Designing a minibinder against a CdiI immunity protein domain

How does a small protein grip a surface where acidic side chains lie among aromatic rings and exposed loop backbone? It must cover the nonpolar parts without leaving charges and polar groups stranded away from water. This is the problem posed by a site on a CdiI immunity protein domain-containing protein from Lachnospiraceae.

Target sequence, possibly one domain of the protein: MNRFEIVKKYIDEYDYYDLLACGAPNDEFDSYSRKFANTITEKDSIEDIARLISETIDKAFAEEIKPEKFLETAKLIRKELYGDSE

Starting binder, 93 residues: NELQEAIKEISEKTGHPEEQVKVVVYRGKKEGMSPELAIKVVDIALGLEPVSVSKEEVELIKKEFKALEKFKNSGLLLVNEVYNGLEKYLKSQ

Predicted starting complex, target first:
């Protein structure tokens, strides 16, 4: 999978407010996933990635949301992009 | 298309981002609501316009009200306003 496809998998799996589960189009979150795929680098920590996600969602939904809600998603993204295993 | 037009109309009427509106509207769609009923739900909940709904439509409104409960304390102002407004409306029915 390319970088966009990796990010999209985990962003859609999170499914913010269950939008995909409620019948939103499959590309509902793709603008966000493309931004993340183009912004994240190997230098970004799990918390940096979680903050990128939360700040983007906060702006789009006009909701202050804590990065902690996205820590697991960020961990999975970073692991698949860069391989965080020892 | 008609659902996207309803989302835009609700966003413009309420001043809330379309993304928040989608949380309300897609939950209604999952319960079987038409785009027209989605607009009525927001009008009822926020007291924007007097609207008439059938008994069948009230049953759909009850289903959406229950579905929104998991988000009633979210940071999404529109979702909270709709939930609270529907609670008042359904008690009066």
């Amino acid at each position: 999978m390319n970088r966009f496809e990796i990010v999209k998998k985990y962003i859609d799996e999170y499914d913010y407010y269950d939008l995909l589960a409620c019948g939103a189009p499959n590309d509902e979150f793709d603008s966000y996933s493309r931004k993340f795929a183009n912004t994240i680098t190997e230098k970004d920590s799990i918390e940096d990635i979680a903050r990128l996600i939360s700040e983007t969602i906060d702006k789009a939904f006009a909701e202050e949301i804590k990065p902690e809600k996205f820590l697991e998603t960020a961990k999975l993204i970073r692991k698949e992009l860069y391989g965080d295993s020892e | 298309n008609e659902l996207q037009e309803a989302i835009k109309e609700i966003s413009e009427k309420t001043g809330h981002p379309e993304e928040q509106v989608k949380v309300v509207v897609y939950r209604g769609k999952k319960e079987g609501m038409s785009p027209e009923l989605a607009i009525k739900v927001v009008d009822i909940a926020l007291g924007l316009e007097p609207v008439s709904v059938s008994k069948e439509e009230v049953e759909l409104i009850k289903k959406e009200f229950k579905a929104l409960e998991k988000f009633k304390n979210s940071g999404l102002l529109l979702v909270n306003e709709v939930y609270n407004g529907l609670e008042k409306y359904l008690k009066s029915q």

Every structure and every verdict on binding here comes from prediction, not measurement. Each trial alters the parent sequence, meaning the best design so far. Target residues are always marked as such; all others belong to the binder.

1. What follows from Y26V, K29L, K30I and F71M together? On helix 2, Y26 lies against target G23, A24 and P25, K29 grazes target G23, and K30 meets target C22. On helix 4, F71 rests on target Y17. Result: Predicted affinity falls sharply. The model finds no reliable placement for the binder. Valine may be too short to cover the target loop, but no single swap can be blamed.

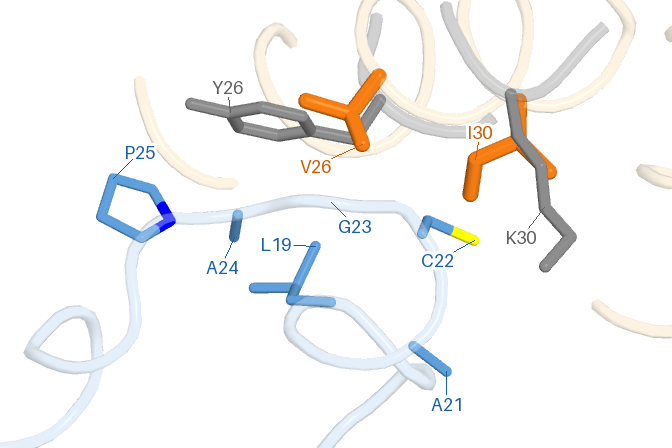
Y26V and K30I, overlaid on the parent's pose near target C22 to P25, with old side chains gray, new ones orange and target residues blue. Each close-up shows one of several predicted models, with close polar atoms joined by dashes; the text goes by what most predictions agree on, which may be fewer bonds.

2. How do E19K and R27I fare on helix 2? E19 contacts target A60 and F61, while R27 hydrogen-bonds to the backbone of target Y17, pairs with target D18 and touches target C22. Result: Predicted affinity is much lower. K19 forms a salt bridge with target E28, against which K22 stops packing, and I27 only brushes target C22. The two lysines may compete for one carboxylate.

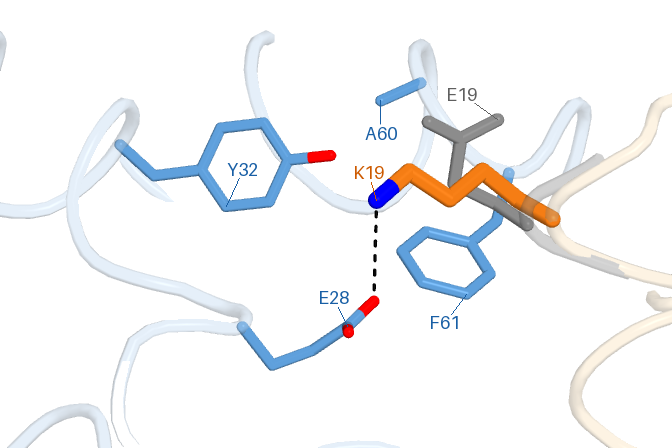
E19K beside target E28, Y32, A60 and F61.

3. K22, on helix 2, lies along target E28 and forms a salt bridge with it. What does K22F do? Result: The binder is far less likely to bind, by the model. No dependable complex emerges, probably because a phenyl ring cannot offer the carboxylate an opposite charge.

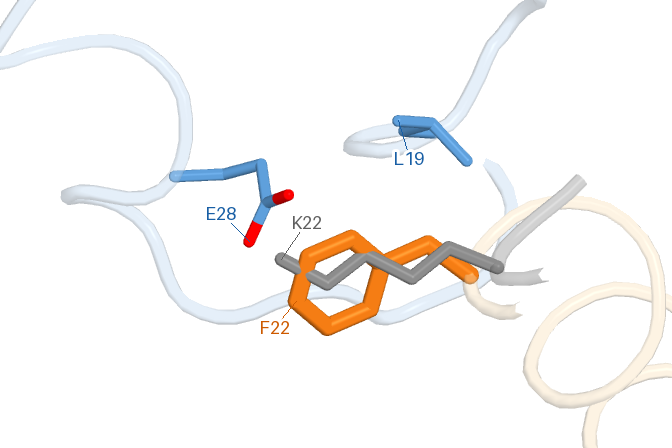
K22F beside target L19 and E28.

4. K70, on helix 4, pairs with target D18, and S74, in the following loop, touches target Y17. What happens with K70R and S74E? Result: Predicted affinity rises, and both swaps enter the parent sequence. R70 keeps the salt bridge, E74 lies on target Y17 despite the nearby negative charge of target E63, and V23 gains contact with target F61. Better packing may outweigh the repulsion.

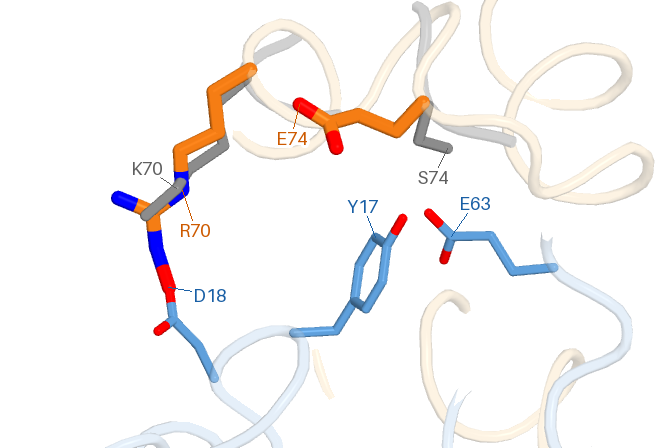
S74E and K70R with target Y17, D18 and E63.

5. F71 rests against target Y17. What is the effect of adding a hydroxyl through F71Y? Result: Predicted affinity decreases steeply. The binder's position becomes uncertain, so there are no trustworthy contacts to explain why so small a change costs so much.

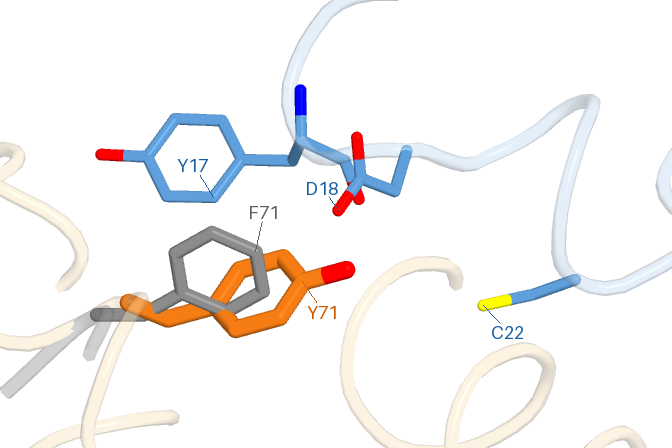
F71Y, overlaid on the parent's pose near target Y17, D18 and C22.

6. E19 contacts target A60 and F61, and loop residue G75 skims target A62 and E63. What comes of E19I with G75E? Result: Predicted affinity is far lower. I19 meets target L19 and F61, and E75 presses against target E63. Bringing acids together, or losing glycine's backbone freedom, could be costly, though the isoleucine may share the blame.

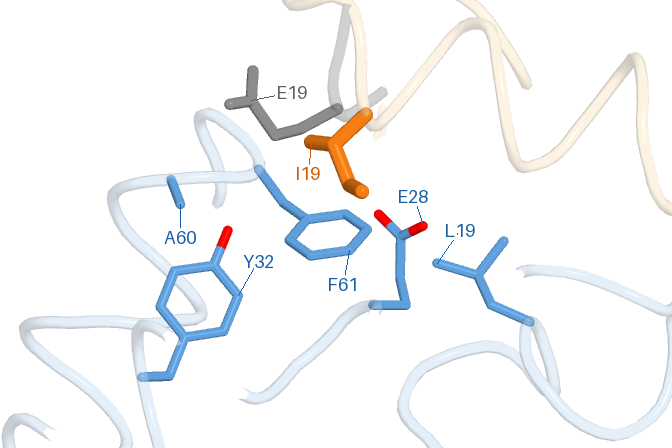
E19I among target L19, E28, A60 and F61.

7. Loop residue L76 sits against target Y17 and E63. How does L76A compare? Result: There is a large fall in predicted affinity. A76 reaches the same residues, but E74 loses contact with target Y17. A methyl group probably fills this space too poorly to support the loop.

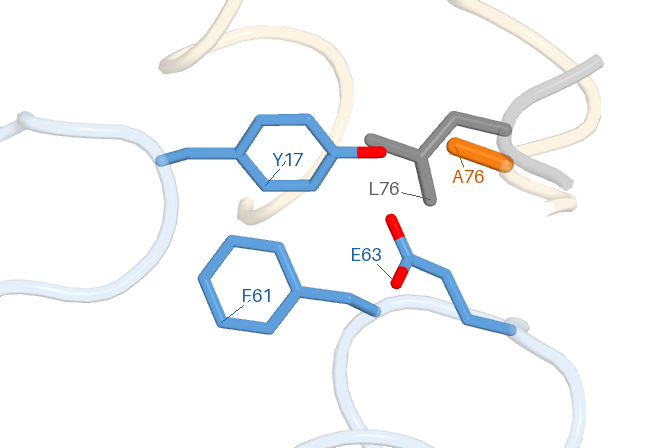
L76A with target Y17, F61 and E63.

8. What about R27M with L76P? R27 pairs with target D18 and touches target C22; L76 contacts target Y17 and E63. Result: Predicted affinity decreases. M27 retains only target C22 and P76 only target Y17. Y26 gains target P25, but E74 leaves target Y17, suggesting that proline reshapes the loop. Its cost cannot be separated from that of R27M.

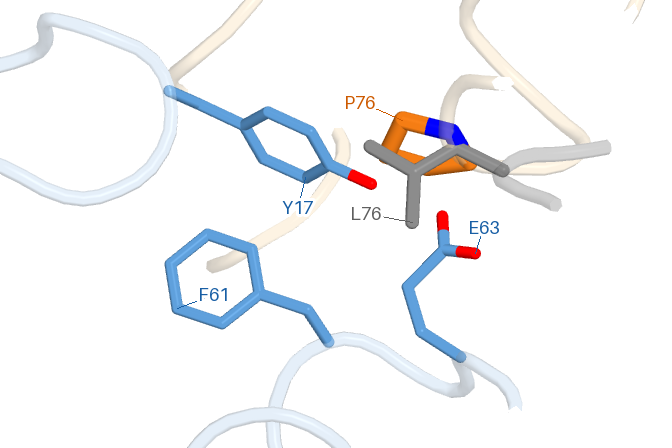
L76P near target Y17, F61 and E63.

9. How does helix 2 respond to K22E, Y26M, R27M and K29H? K22 pairs with target E28, Y26 covers target G23 and A24, R27 engages target D18 and C22, and K29 grazes target G23. Result: By the model, binding is much less likely. M26 contacts target L19, C22 and G23, M27 loses its salt bridge, and H29 brushes target C22. E22 now sits near target E28, making repulsion a plausible contributor.

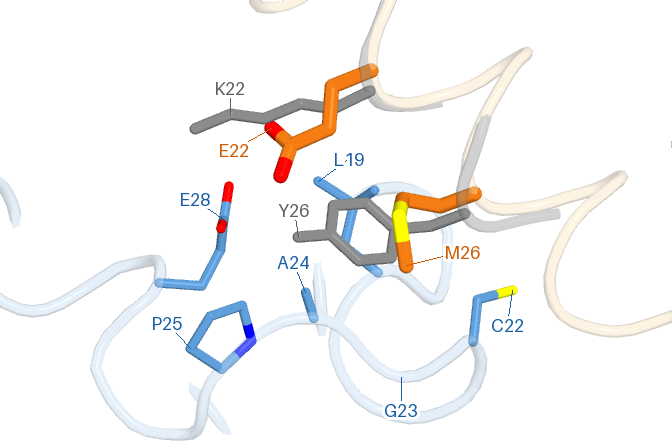
Y26M and K22E near target L19, C22, G23 and E28.

10. Y26 covers target G23 and A24. What does a smaller ring, Y26H, do? Result: Predicted affinity is lower. H26 touches target L19, C22 and A24, giving up target G23. Tyrosine's broader face probably suits this exposed stretch of backbone better.

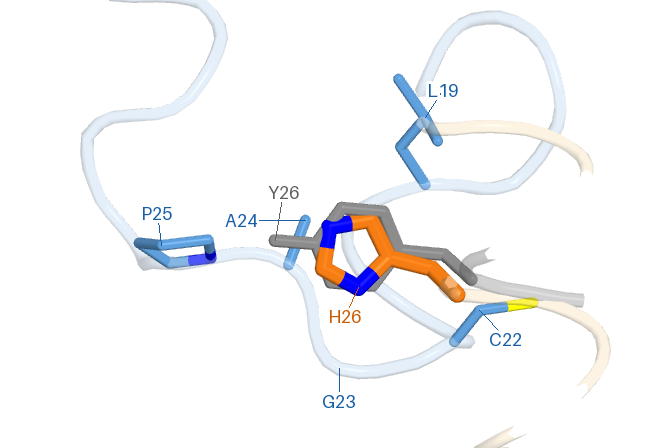
Y26H beside target L19 and C22 to P25.

11. What if Y26I is combined with R70H, replacing the ring over target G23 and A24 and the partner of target D18? Result: Predicted affinity falls a long way. The model cannot settle on a bound arrangement. Isoleucine lacks a flat face and histidine is mostly uncharged, so either swap could be responsible.

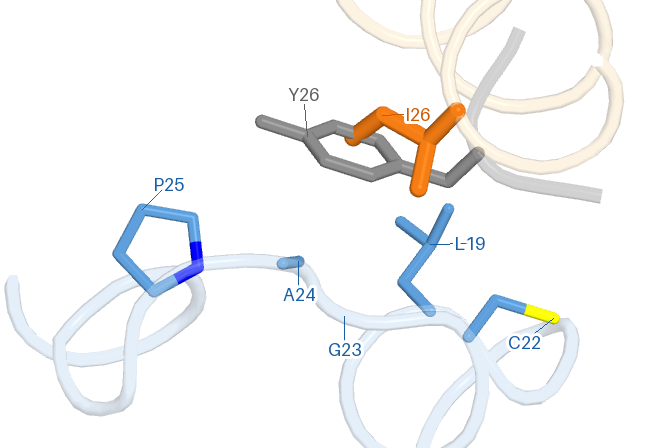
Y26I beside target L19 and C22 to P25.

12. R70 forms a salt bridge with target D18. What does the reversal R70K bring? Result: Predicted affinity increases, and lysine returns to the parent sequence. The bridge persists, so contacts do not explain the preference. Only S74E now differs from the start, which credits that swap with the net gain so far.

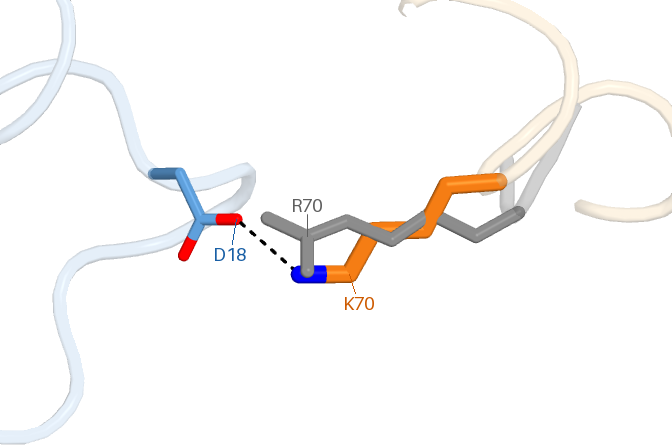
R70K opposite target D18.

13. V23, on helix 2, contacts target Y17 and F61; L76 touches both, plus target E63. How do V23I and L76I fare? Result: Predicted affinity decreases greatly. I23 keeps its partners, while I76 loses target F61. The fit around these rings seems sensitive to size or branching, though neither swap is tested alone.

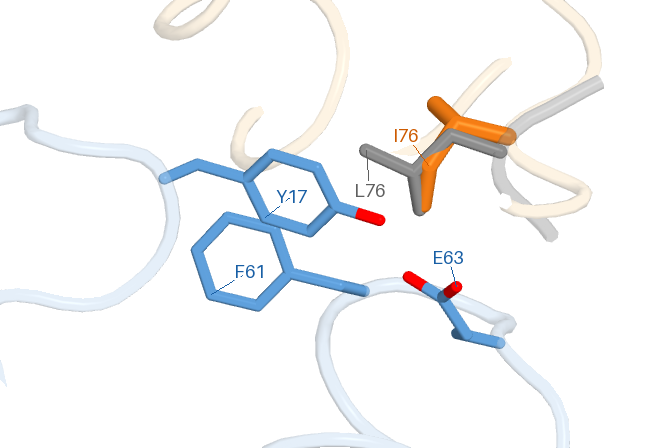
L76I with target Y17, F61 and E63.

14. Q20, on helix 2, hydrogen-bonds to the backbone of target F61. What follows from Q20F? Result: The model makes binding far less likely. It yields no credible bound structure, perhaps because phenylalanine adds bulk and cannot make that hydrogen bond.

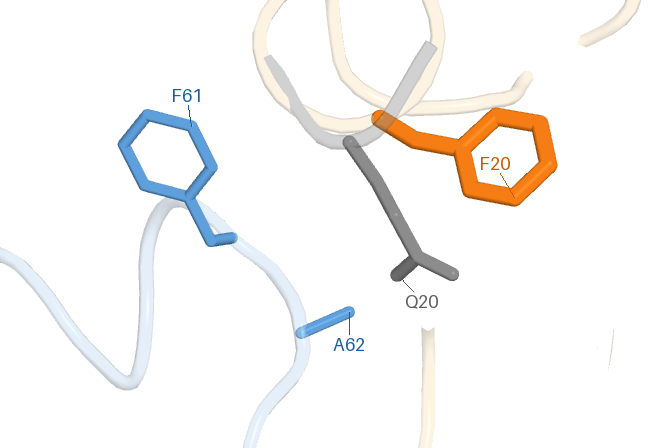
Q20F near target F61 and A62.

15. F71 and E74 both lie on target Y17, with E74 near target E63. What do F71K and E74S do? Result: Predicted affinity is about the same, and the parent sequence stays. Neither new residue holds a lasting target contact. Y26 shifts from target L19 to target C22, P17 loses target A62, and R27 loses target C22. The contacts leave this tolerance unexplained.

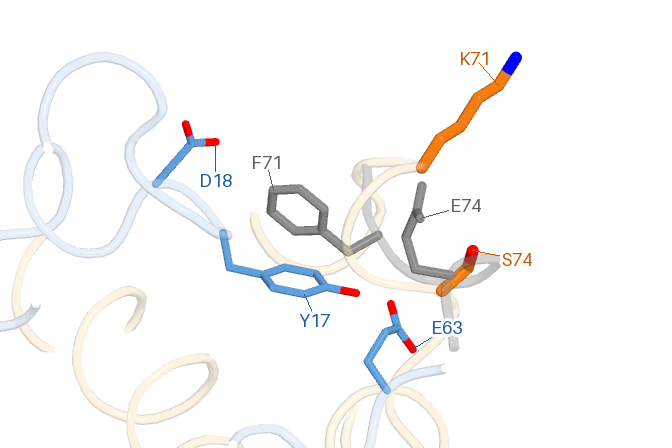
F71K and E74S with target Y17, D18 and E63.

16. What comes of R27Q, K30H, F71W and N73D? R27 engages target Y17, D18 and C22, K30 touches target C22, F71 meets target Y17, and loop residue N73 has no regular target partner. Result: Predicted affinity is higher, and all four swaps join the parent sequence. W71 spans target Y17 and D18, H30 keeps target C22, and D73 stays off the interface. Q27 merely grazes target C22, and V23 loses target F61. The larger indole may offset the loss of arginine's polar bonds, but the credit belongs to the group.

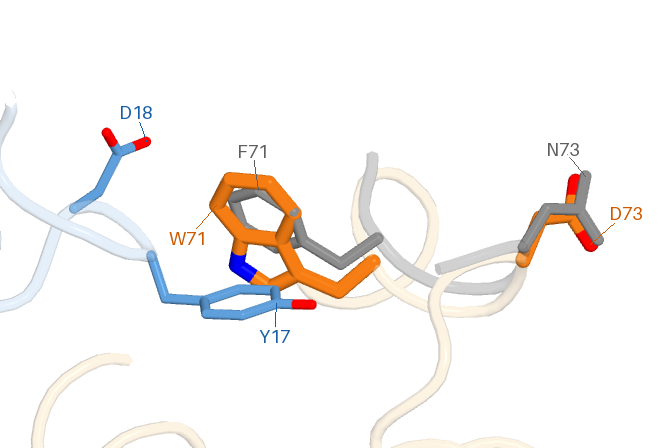
F71W and N73D with target Y17 and D18.

17. D43, on helix 3, makes no lasting target contact, while E74 lies on target Y17 near target E63. How do D43Y and E74S compare? Result: Predicted affinity is essentially unchanged, so neither swap is kept. Y43 remains off the interface and S74 still touches target Y17, suggesting that glutamate is dispensable in this background.

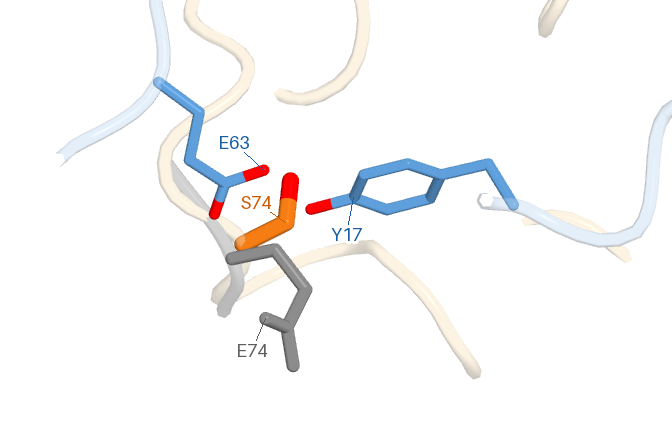
E74S beside target Y17 and E63.

18. E19 contacts target A60 and F61, and L76 meets target Y17, F61 and E63. What happens with E19M and L76F? Result: Predicted affinity falls steeply. M19 touches target E28 and F61, F76 keeps leucine's partners, and Y26 loses target P25. Either swap may nudge the binder out of its closest fit.

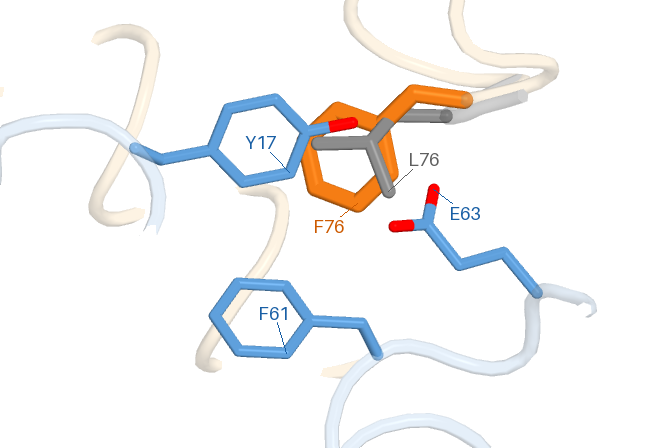
L76F among target Y17, F61 and E63.

The best design comes from trial 16. It carries R27Q, K30H, F71W, N73D and S74E, and its predicted affinity is far higher than that of the start.

Final sequence: NELQEAIKEISEKTGHPEEQVKVVVYQGKHEGMSPELAIKVVDIALGLEPVSVSKEEVELIKKEFKALEKWKDEGLLLVNEVYNGLEKYLKSQ

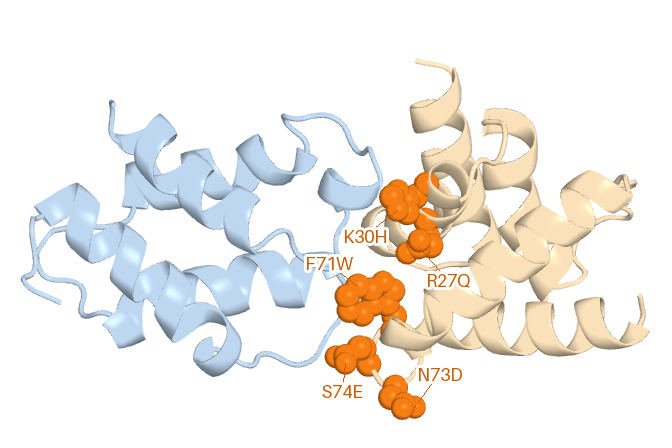
The whole final complex, with the target pale blue, the binder pale orange and side chains that differ from the start as orange spheres.

What does this target want from a binder? On helix 2, the predictions favor a hydrogen-bonding Q20 at the backbone of target F61, a positive K22 opposite target E28, and the broad ring of Y26 across target C22 to P25. From helix 4 and its loop, they favor lysine over arginine at position 70 for target D18, and leucine at 76 among target Y17, F61 and E63. W71 and E74 lie on target Y17 in the best design, though neither appears indispensable, and position 27 can do without its salt bridge in that setting.

The predictions argue against phenylalanine at 20 or 22, histidine at 26, tyrosine at 71 and alanine at 76. They also favor keeping E19, V23 and G75, whose backbone hydrogen-bonds to target E63, although that evidence comes only from combined swaps. Overall, they reward matched charge and shape more than added hydrophobicity.